# Design review of a minibinder against a bacterial toxin

Target, a bacterial toxin or one domain of it: MARLDAYPLVRVTWHDAYTLGNNEWRDLDDIKDEPCVVYSVGYWLKRKRSRHLVLIQSCADDEQVDNVLLIPMGMVKKVERLRIPHKPRKAR

Starting minibinder, 94 residues: MKKDISVEFQDNGSHSDQMLFTDEKEASLAFVTRNVKTGRYIVVLHYPKKGRPVLRSYRAKNLDELLEVLEEKTPFKEFVDFMKEEIEKHWRNQ

Here is the predicted structure of the unmutated complex.
Amino acid sequence: MARLDAYPLVRVTWHDAYTLGNNEWRDLDDIKDEPCVVYSVGYWLKRKRSRHLVLIQSCADDEQVDNVLLIPMGMVKKVERLRIPHKPRKAR
Amino acid sequence: MKKDISVEFQDNGSHSDQMLFTDEKEASLAFVTRNVKTGRYIVVLHYPKKGRPVLRSYRAKNLDELLEVLEEKTPFKEFVDFMKEEIEKHWRNQ
Repeated sequence: MARLDAYPLVRVTWHDAYTLGNNEWRDLDDIKDEPCVVYSVGYWLKRKRSRHLVLIQSCADDEQVDNVLLIPMGMVKKVERLRIPHKPRKAR
Repeated sequence: MKKDISVEFQDNGSHSDQMLFTDEKEASLAFVTRNVKTGRYIVVLHYPKKGRPVLRSYRAKNLDELLEVLEEKTPFKEFVDFMKEEIEKHWRNQ
């Protein structure tokens, strides 16, 4: 695997599946169609023809990774690149 | 406020409150969200260590736990102090 910093750090806005239910009956008209909006941050491990957007959400000093989130592409609403500050500061 | 540490507020409708903290001196960032329905928080910390990125994600059940997580997990005192102050100011009492 290439070094983790070769991938963009992104914030992903996506809609997760969720259950409506607290062991209580409800009328059909009371079923609200609202998205469960989730924001996730991590390094975006880009792959060709991937069915999922793959986020690396944790990394160790030795380049091992953990907390890998696979978001089905159909649930992804927005991907935004985050700027990582640098020292000393330079214009890009 | 110091020039090297800043916060950006982002509101994506009624889903969450968000703060993106950056510390230019320490080359670090923190992304903090509050779920407006559950009152729970997520913190994403990104900082350099020996030239390599460290990325960690933490959860907090309430504001006090959020502040504890930031103090415990963030390696830079000035960055922590700035974040805690802004979070207290904007989220403690609504």

The site is built mainly from strands. On one side, target Tyr39 lies against binder Asn12, Ser16, Gln18 and Phe31, and Phe31 also reaches target Arg11 and Val41. Binder Val44 rests on target Val41, while binder His46 sits among target Leu9, Tyr43 and Ile84 and hydrogen bonds to the tyrosine.

The binder's fifth strand runs past target Gln57 and Cys59, with binder Leu55 and Arg56 both bonding to the Cys59 backbone. Salt bridges link binder Lys49 to target Asp61 and binder Glu24 to target Arg83. All structures here are modeled, so every effect on binding is a prediction rather than a measurement.

Each step mutates the incumbent, the best design so far, and is compared with it. Mutations are always in the binder.

Step 1. L29E scores below the starting design. Binder Leu29, in the third strand, only grazes target Leu9, Arg83 and Pro85, yet with glutamate there the complex cannot be modeled with confidence. A likely cost is placing a charge beside largely nonpolar side chains, where it would lose some of its surrounding water. The starting design remains the incumbent.

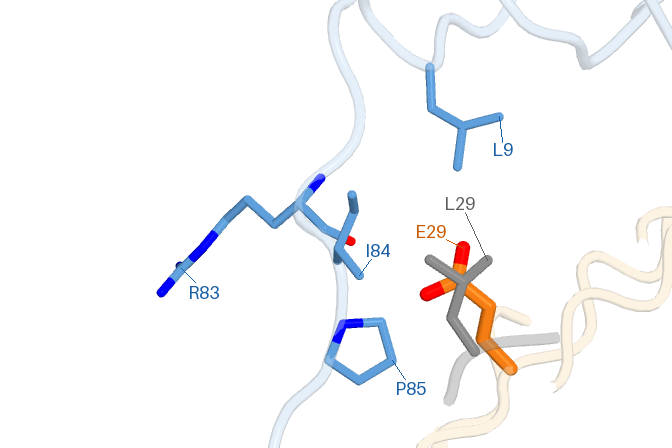
L29E beside target Leu9, Arg83, Ile84 and Pro85, with the old side chain in gray, the new one in orange and target residues in blue. Throughout, dashed lines are the polar contacts of just the one model drawn; a bond that most other predictions lack is treated as absent in the text.

Step 2. The predicted effect of F31M is negative. Binder Phe31, also in the third strand, lies against target Arg11, Tyr39 and Val41, whereas the methionine variant finds no dependable placement. Methionine is still hydrophobic, so the loss suggests that this patch prefers a broad, rigid ring to a flexible chain. Phe31 stays.

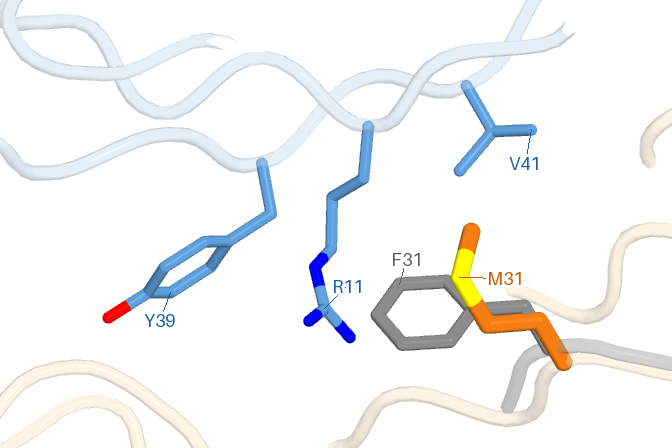
F31M laid onto the earlier design's pose, with target Arg11, Tyr39 and Val41.

Step 3. H15I scores about level with the incumbent. In its loop, binder His15 just brushes target Pro35 and Val37, and isoleucine settles more fully against Val37. Elsewhere, binder Pro53 gains contact with target Cys59 while binder Ser16 loses its contact with target Tyr39. The gains and the loss may simply cancel, and the mutation is not kept.

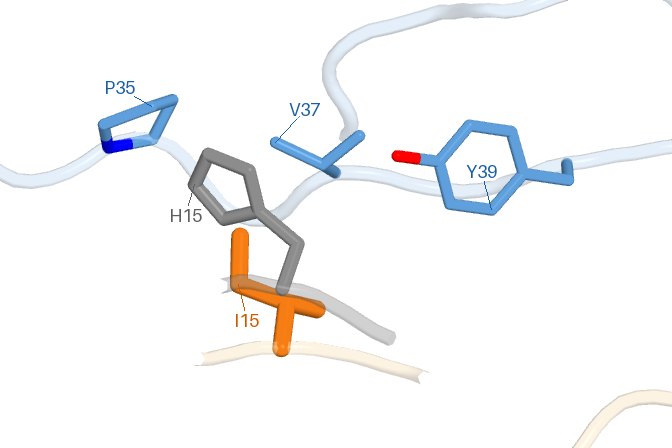
H15I near target Pro35, Val37 and Tyr39.

Step 4. With H15D, the design is expected to be a weaker binder. The histidine's light contact with target Pro35 and Val37 gives way to an uncertain binding arrangement. Since isoleucine is tolerated, the histidine ring itself seems dispensable. Aspartate may fit poorly because it is short and offers little nonpolar surface, though no reliable contacts are available to show this. The incumbent stands.

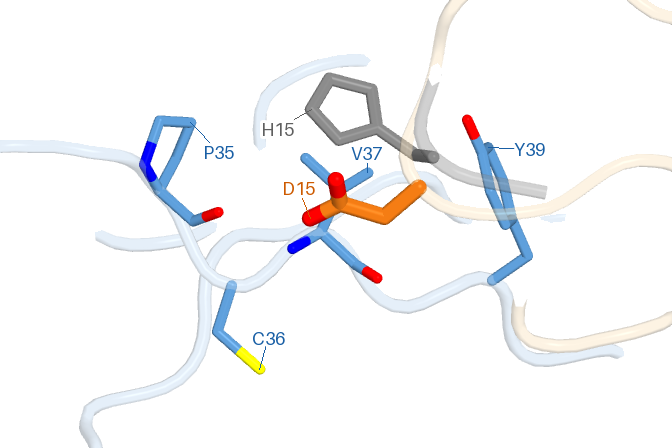
H15D superimposed on the earlier design's pose, beside target Pro35, Cys36, Val37 and Tyr39.

Step 5. The double mutation N12Q/R56G has a roughly neutral predicted effect. Binder Asn12, in a loop, rests on target Tyr39 and hydrogen bonds to it, while glutamine only skims target Val37 and Val38. In the fifth strand, glycine gives up the bond from binder Arg56 to the target Cys59 backbone and makes no lasting contact. The binder also docks differently, so this does not show that either bond is unimportant in the original arrangement. Neither mutation is carried forward.

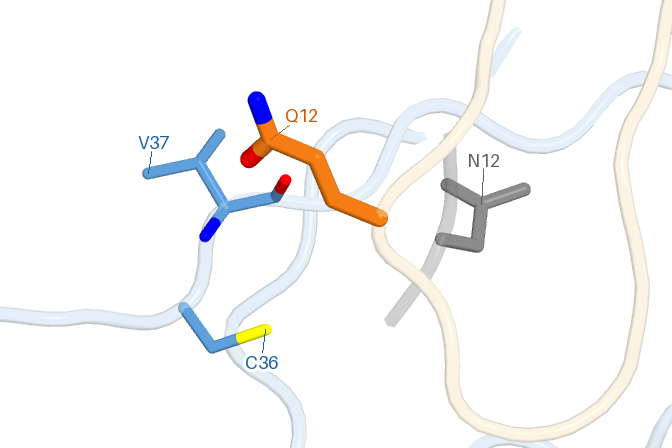
N12Q near target Cys36 and Val37, with the old binder laid onto the new pose.

Step 6. F31K scores far below the incumbent. The ring that covers target Arg11, Tyr39 and Val41 is removed, and no trustworthy model of the complex results. Lysine would bring a positive charge next to that arginine and onto a partly hydrophobic surface. This plausibly adds to the loss of shape already suggested by methionine, and Phe31 is retained.

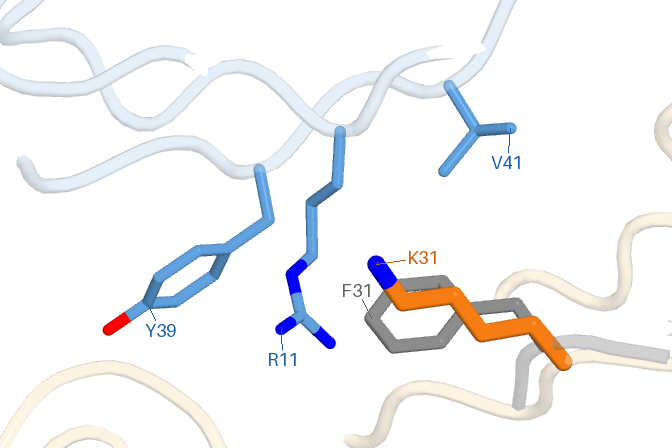
F31K placed on the earlier design's pose, facing target Arg11, Tyr39 and Val41.

Step 7. L55R leaves predicted binding about unchanged. Binder Leu55, in the fifth strand, lies against target Tyr43 and Gln57, and its backbone hydrogen bonds to that of target Cys59. Arginine keeps only the Tyr43 contact, in a binder that now sits differently. Its long carbon chain may partly stand in for leucine, but the shift makes the comparison indirect. The mutation is set aside.

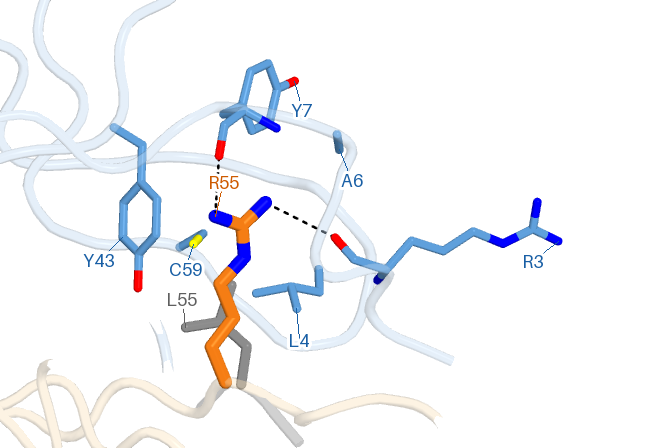
L55R with the old binder laid onto the new pose, among target residues including Arg3, Tyr7, Tyr43 and Cys59.

Step 8. Q18R is expected to make a much weaker binder. Binder Gln18, in the second strand, rests against target Tyr39, and the arginine variant cannot be placed reliably. Target Arg11 is nearby, so charge repulsion is a reasonable explanation, as is crowding by the larger side chain. Together with F31K, this suggests that the patch tolerates added positive charge poorly. Gln18 stays.

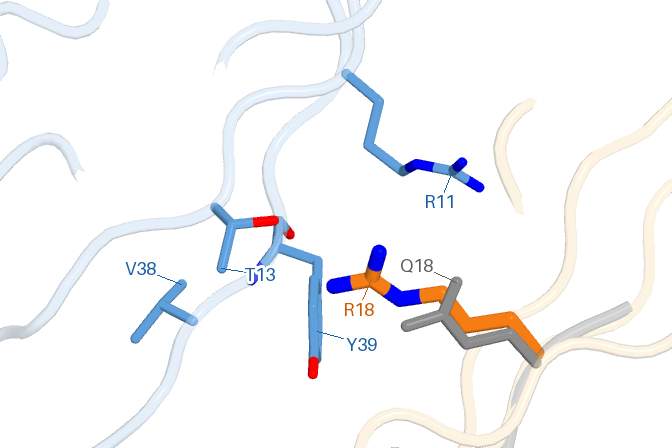
Q18R overlaid on the earlier design's pose, with target Arg11, Thr13, Val38 and Tyr39.

Step 9. S16Q scores above the incumbent. Binder Ser16, in the second strand, touches target Tyr39, whereas glutamine lies against target Val38 and hydrogen bonds to the Tyr39 backbone. Its extra length probably lets it reach a backbone group that serine cannot. Other parts of the interface change too: binder Glu8 forms a salt bridge with target Arg11, and binder Ser57 meets target Gln57 and bonds to target Ser58. The S16Q design becomes the incumbent.

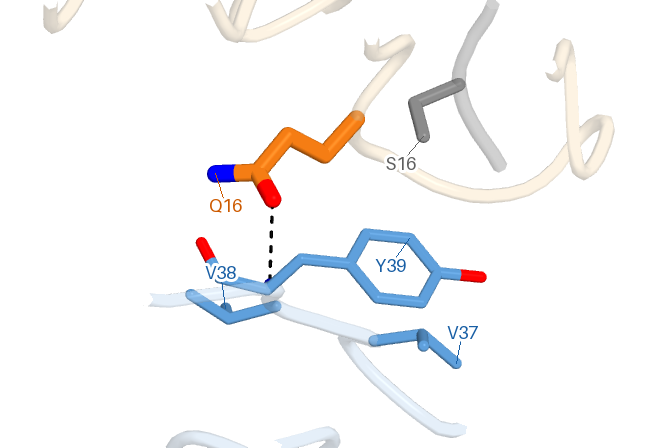
S16Q alongside target Val37, Val38 and Tyr39.

Step 10. For E24L, the predicted effect is negative. Binder Glu24, in a loop, forms a salt bridge with target Arg83 and leans on target Pro85. Leucine keeps the proline contact but cannot pair with the arginine, and binder Thr22 also loses its contact with that proline. Hydrophobic surface appears to be a poor trade for the charge here, so the mutation is dropped.

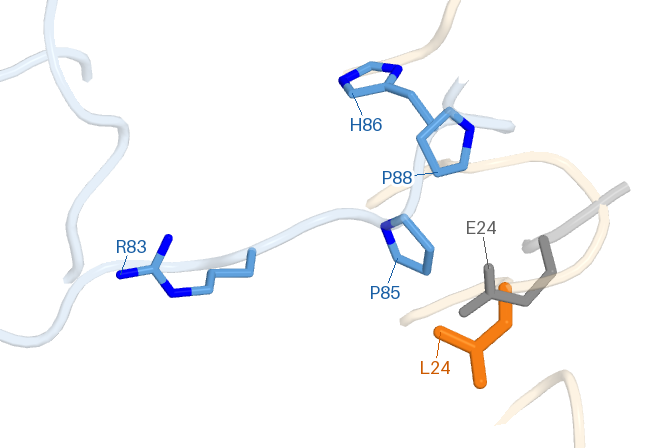
E24L next to target Arg83, Pro85, His86 and Pro88.

Step 11. The R52N variant scores below the incumbent. Binder Arg52, in the fifth strand, bonds to the target Asp61 backbone in the starting design, but in the incumbent it only grazes target Met1 and Asp61. Asparagine makes similarly faint contacts with target Arg3, Leu4, Ala60, Asp61 and Glu63. Binder Lys49 recovers a salt bridge to target Asp61, but the binder Glu8 and Ser57 contacts gained in step 9 disappear. Those more distant losses may explain the result, and Arg52 is kept.

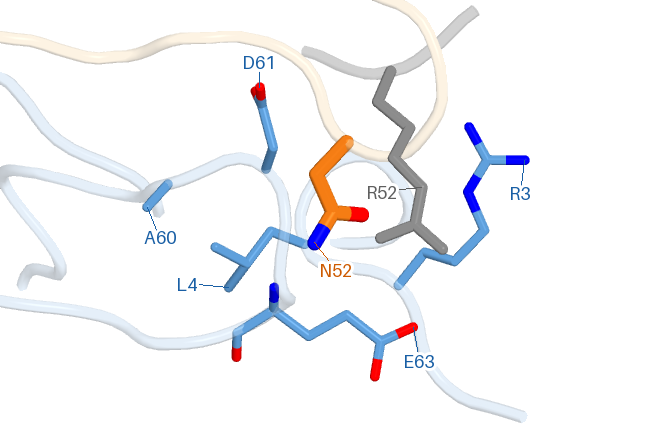
R52N among target Arg3, Leu4, Ala60, Asp61 and Glu63, with the old binder laid onto the new pose.

Step 12. R52F is expected to give a weaker binder. Phenylalanine makes fuller contact than the arginine, lying against target Arg3 and Asp61, and binder Lys25 and Ala27 gain contacts around target Arg83. However, binder His46 loses its hydrogen bond to target Tyr43, binder Val44 leaves target Val41, and binder Thr22 leaves target Pro85. Gains at the edges seem to come at the expense of the center. The incumbent is unchanged.

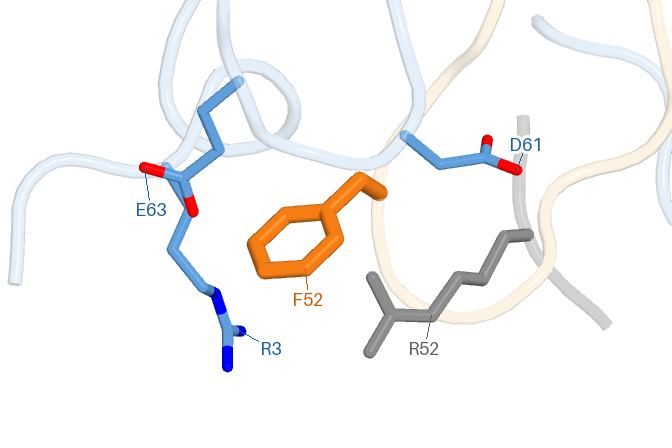
R52F beside target Arg3, Asp61 and Glu63, with the old binder superimposed on the new pose.

Step 13. Q16N/R52V has a strongly negative predicted effect. In the incumbent, binder Gln16 touches target Val38 and bonds to the target Tyr39 backbone, while binder Arg52 makes only light contact. The double mutant has no well-defined place on the target. Asparagine may be too short to keep the backbone bond, but the other replacements of Arg52 also score lower, so the loss cannot be assigned to either mutation. Both are discarded.

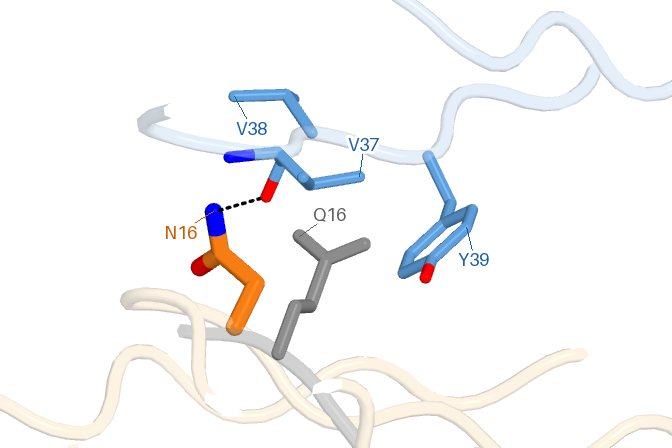
Q16N beside target Val37, Val38 and Tyr39.

Step 14. Together, S14W/A27M score below the incumbent. Binder Ser14, in a loop, touches target Val37 and hydrogen bonds to the backbone of target Pro35 and Val37. Tryptophan spreads over target Glu34, Pro35 and Val37 but makes neither bond. In the third strand, methionine turns the slight contact of binder Ala27 with target Pro85 and His86 into closer packing. The added bulk may fail to repay the lost hydrogen bonds, although neither mutation is tested alone. The pair is not kept.

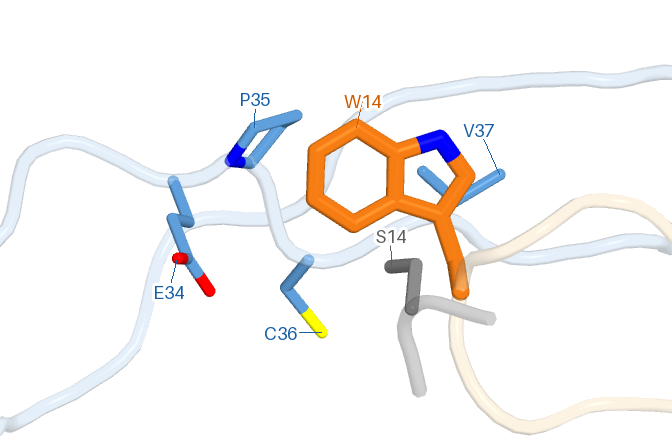
S14W against target Glu34, Pro35, Cys36 and Val37.

Step 15. A weaker binder is expected from T33P. Binder Thr33, in the third strand, has only a glancing contact with target Tyr39, yet the proline variant yields no confident complex. Proline lacks a backbone amide hydrogen and restricts the chain's shape, so it probably disturbs the strand that also carries binder Phe31. Thr33 stays.

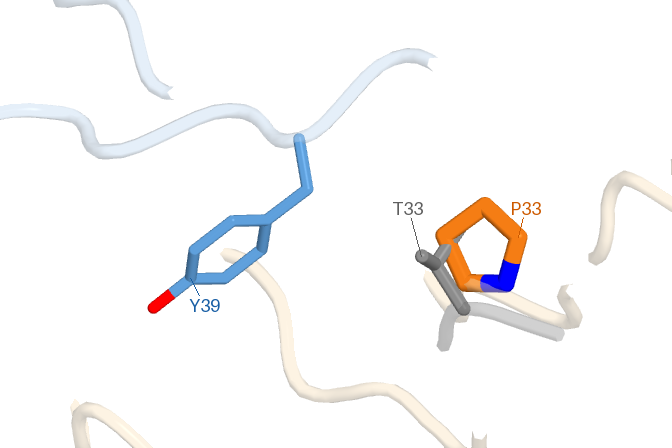
T33P near target Tyr39.

Step 16. The predicted effect of I42F is positive. Binder Ile42, in the fourth strand, makes no consistent contact with the target, while phenylalanine reaches target Gln57. The larger ring probably fills space that isoleucine leaves open, while remaining hydrophobic and well suited to a strand. I42F joins S16Q in the new incumbent.

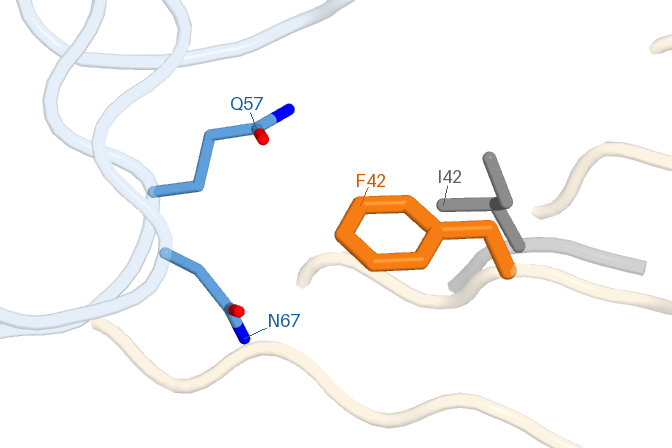
I42F facing target Gln57 and Asn67.

Step 17. H15E/Q16R scores above the incumbent. Binder His15 by now rests on target Cys36, and glutamate keeps that contact while extending to target Tyr18. Arginine gives up the contacts of binder Gln16 with target Val38 and Tyr39 and forms a salt bridge with target Asp16. Nearby, binder Gln10 bonds to target Arg11 and touches target Tyr39, and the binder Asp11 backbone bonds to that tyrosine. Lost are the hydrogen bond from binder Gln18 to target Arg11, the salt bridge from binder Glu24 to target Arg83, and the contact of binder Leu29 with target Leu9. Glutamate's reach may explain why it is accepted where aspartate is not, but the surrounding sequence differs and neither mutation is isolated. Both are carried forward.

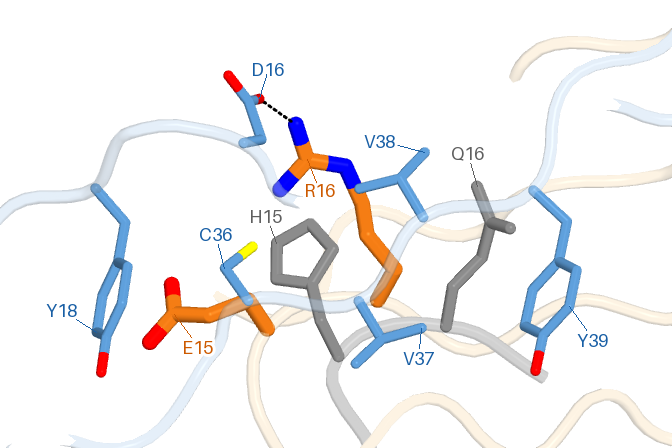
H15E/Q16R among target Asp16, Tyr18, Cys36, Val37, Val38 and Tyr39.

The best design overall is the incumbent from step 17: MKKDISVEFQDNGSERDQMLFTDEKEASLAFVTRNVKTGRYFVVLHYPKKGRPVLRSYRAKNLDELLEVLEEKTPFKEFVDFMKEEIEKHWRNQ

It differs from the start by H15E/S16R/I42F, with position 16 passing through glutamine on the way. It scores far above the starting design, and its interface is predicted with confidence.

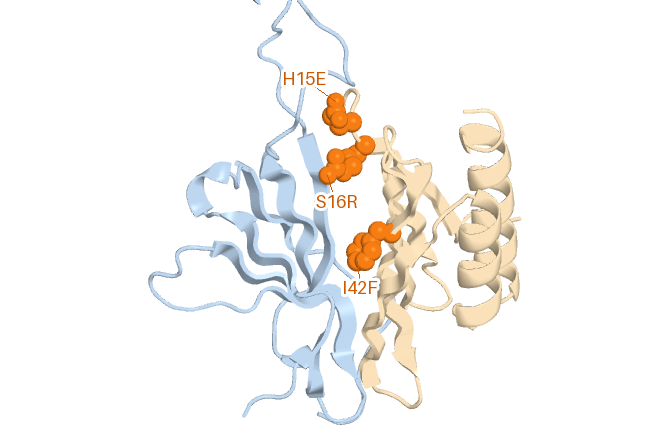
The whole final complex, with the target in pale blue, the binder in pale orange and the side chains of H15E/S16R/I42F as orange spheres.

The predictions favor a binder that covers the target's strand surface with rings and surrounds them with hydrogen bonds. Binder position 31 does best with phenylalanine over target Tyr39 and Val41, and position 42 with phenylalanine against target Gln57 and Asn67. Binder Gln10, Asn12 and Gln18 gather around target Tyr39. Binder His46, never mutated here, holds target Leu9, Tyr43 and Ile84, while binder Leu55, Arg56 and Ser57 bond along the target strand from Gln57 to Cys59.

At the margins, the predictions favor a long polar side chain at binder position 16, either glutamine reaching the target Tyr39 backbone or arginine pairing with target Asp16, the latter tested only alongside binder Glu15. They also favor keeping binder Glu24 and Arg52, although the final contacts do not explain why: Glu24 no longer forms its salt bridge, and Arg52 lies near the like charge of target Arg3.

The changes to avoid, on these predictions, are positive charge at binder positions 18 and 31, glutamate at 29, aspartate at 15 and proline at 33. Added bulk is favored where it creates a contact without giving one up, and disfavored where existing hydrogen bonds are lost along with it.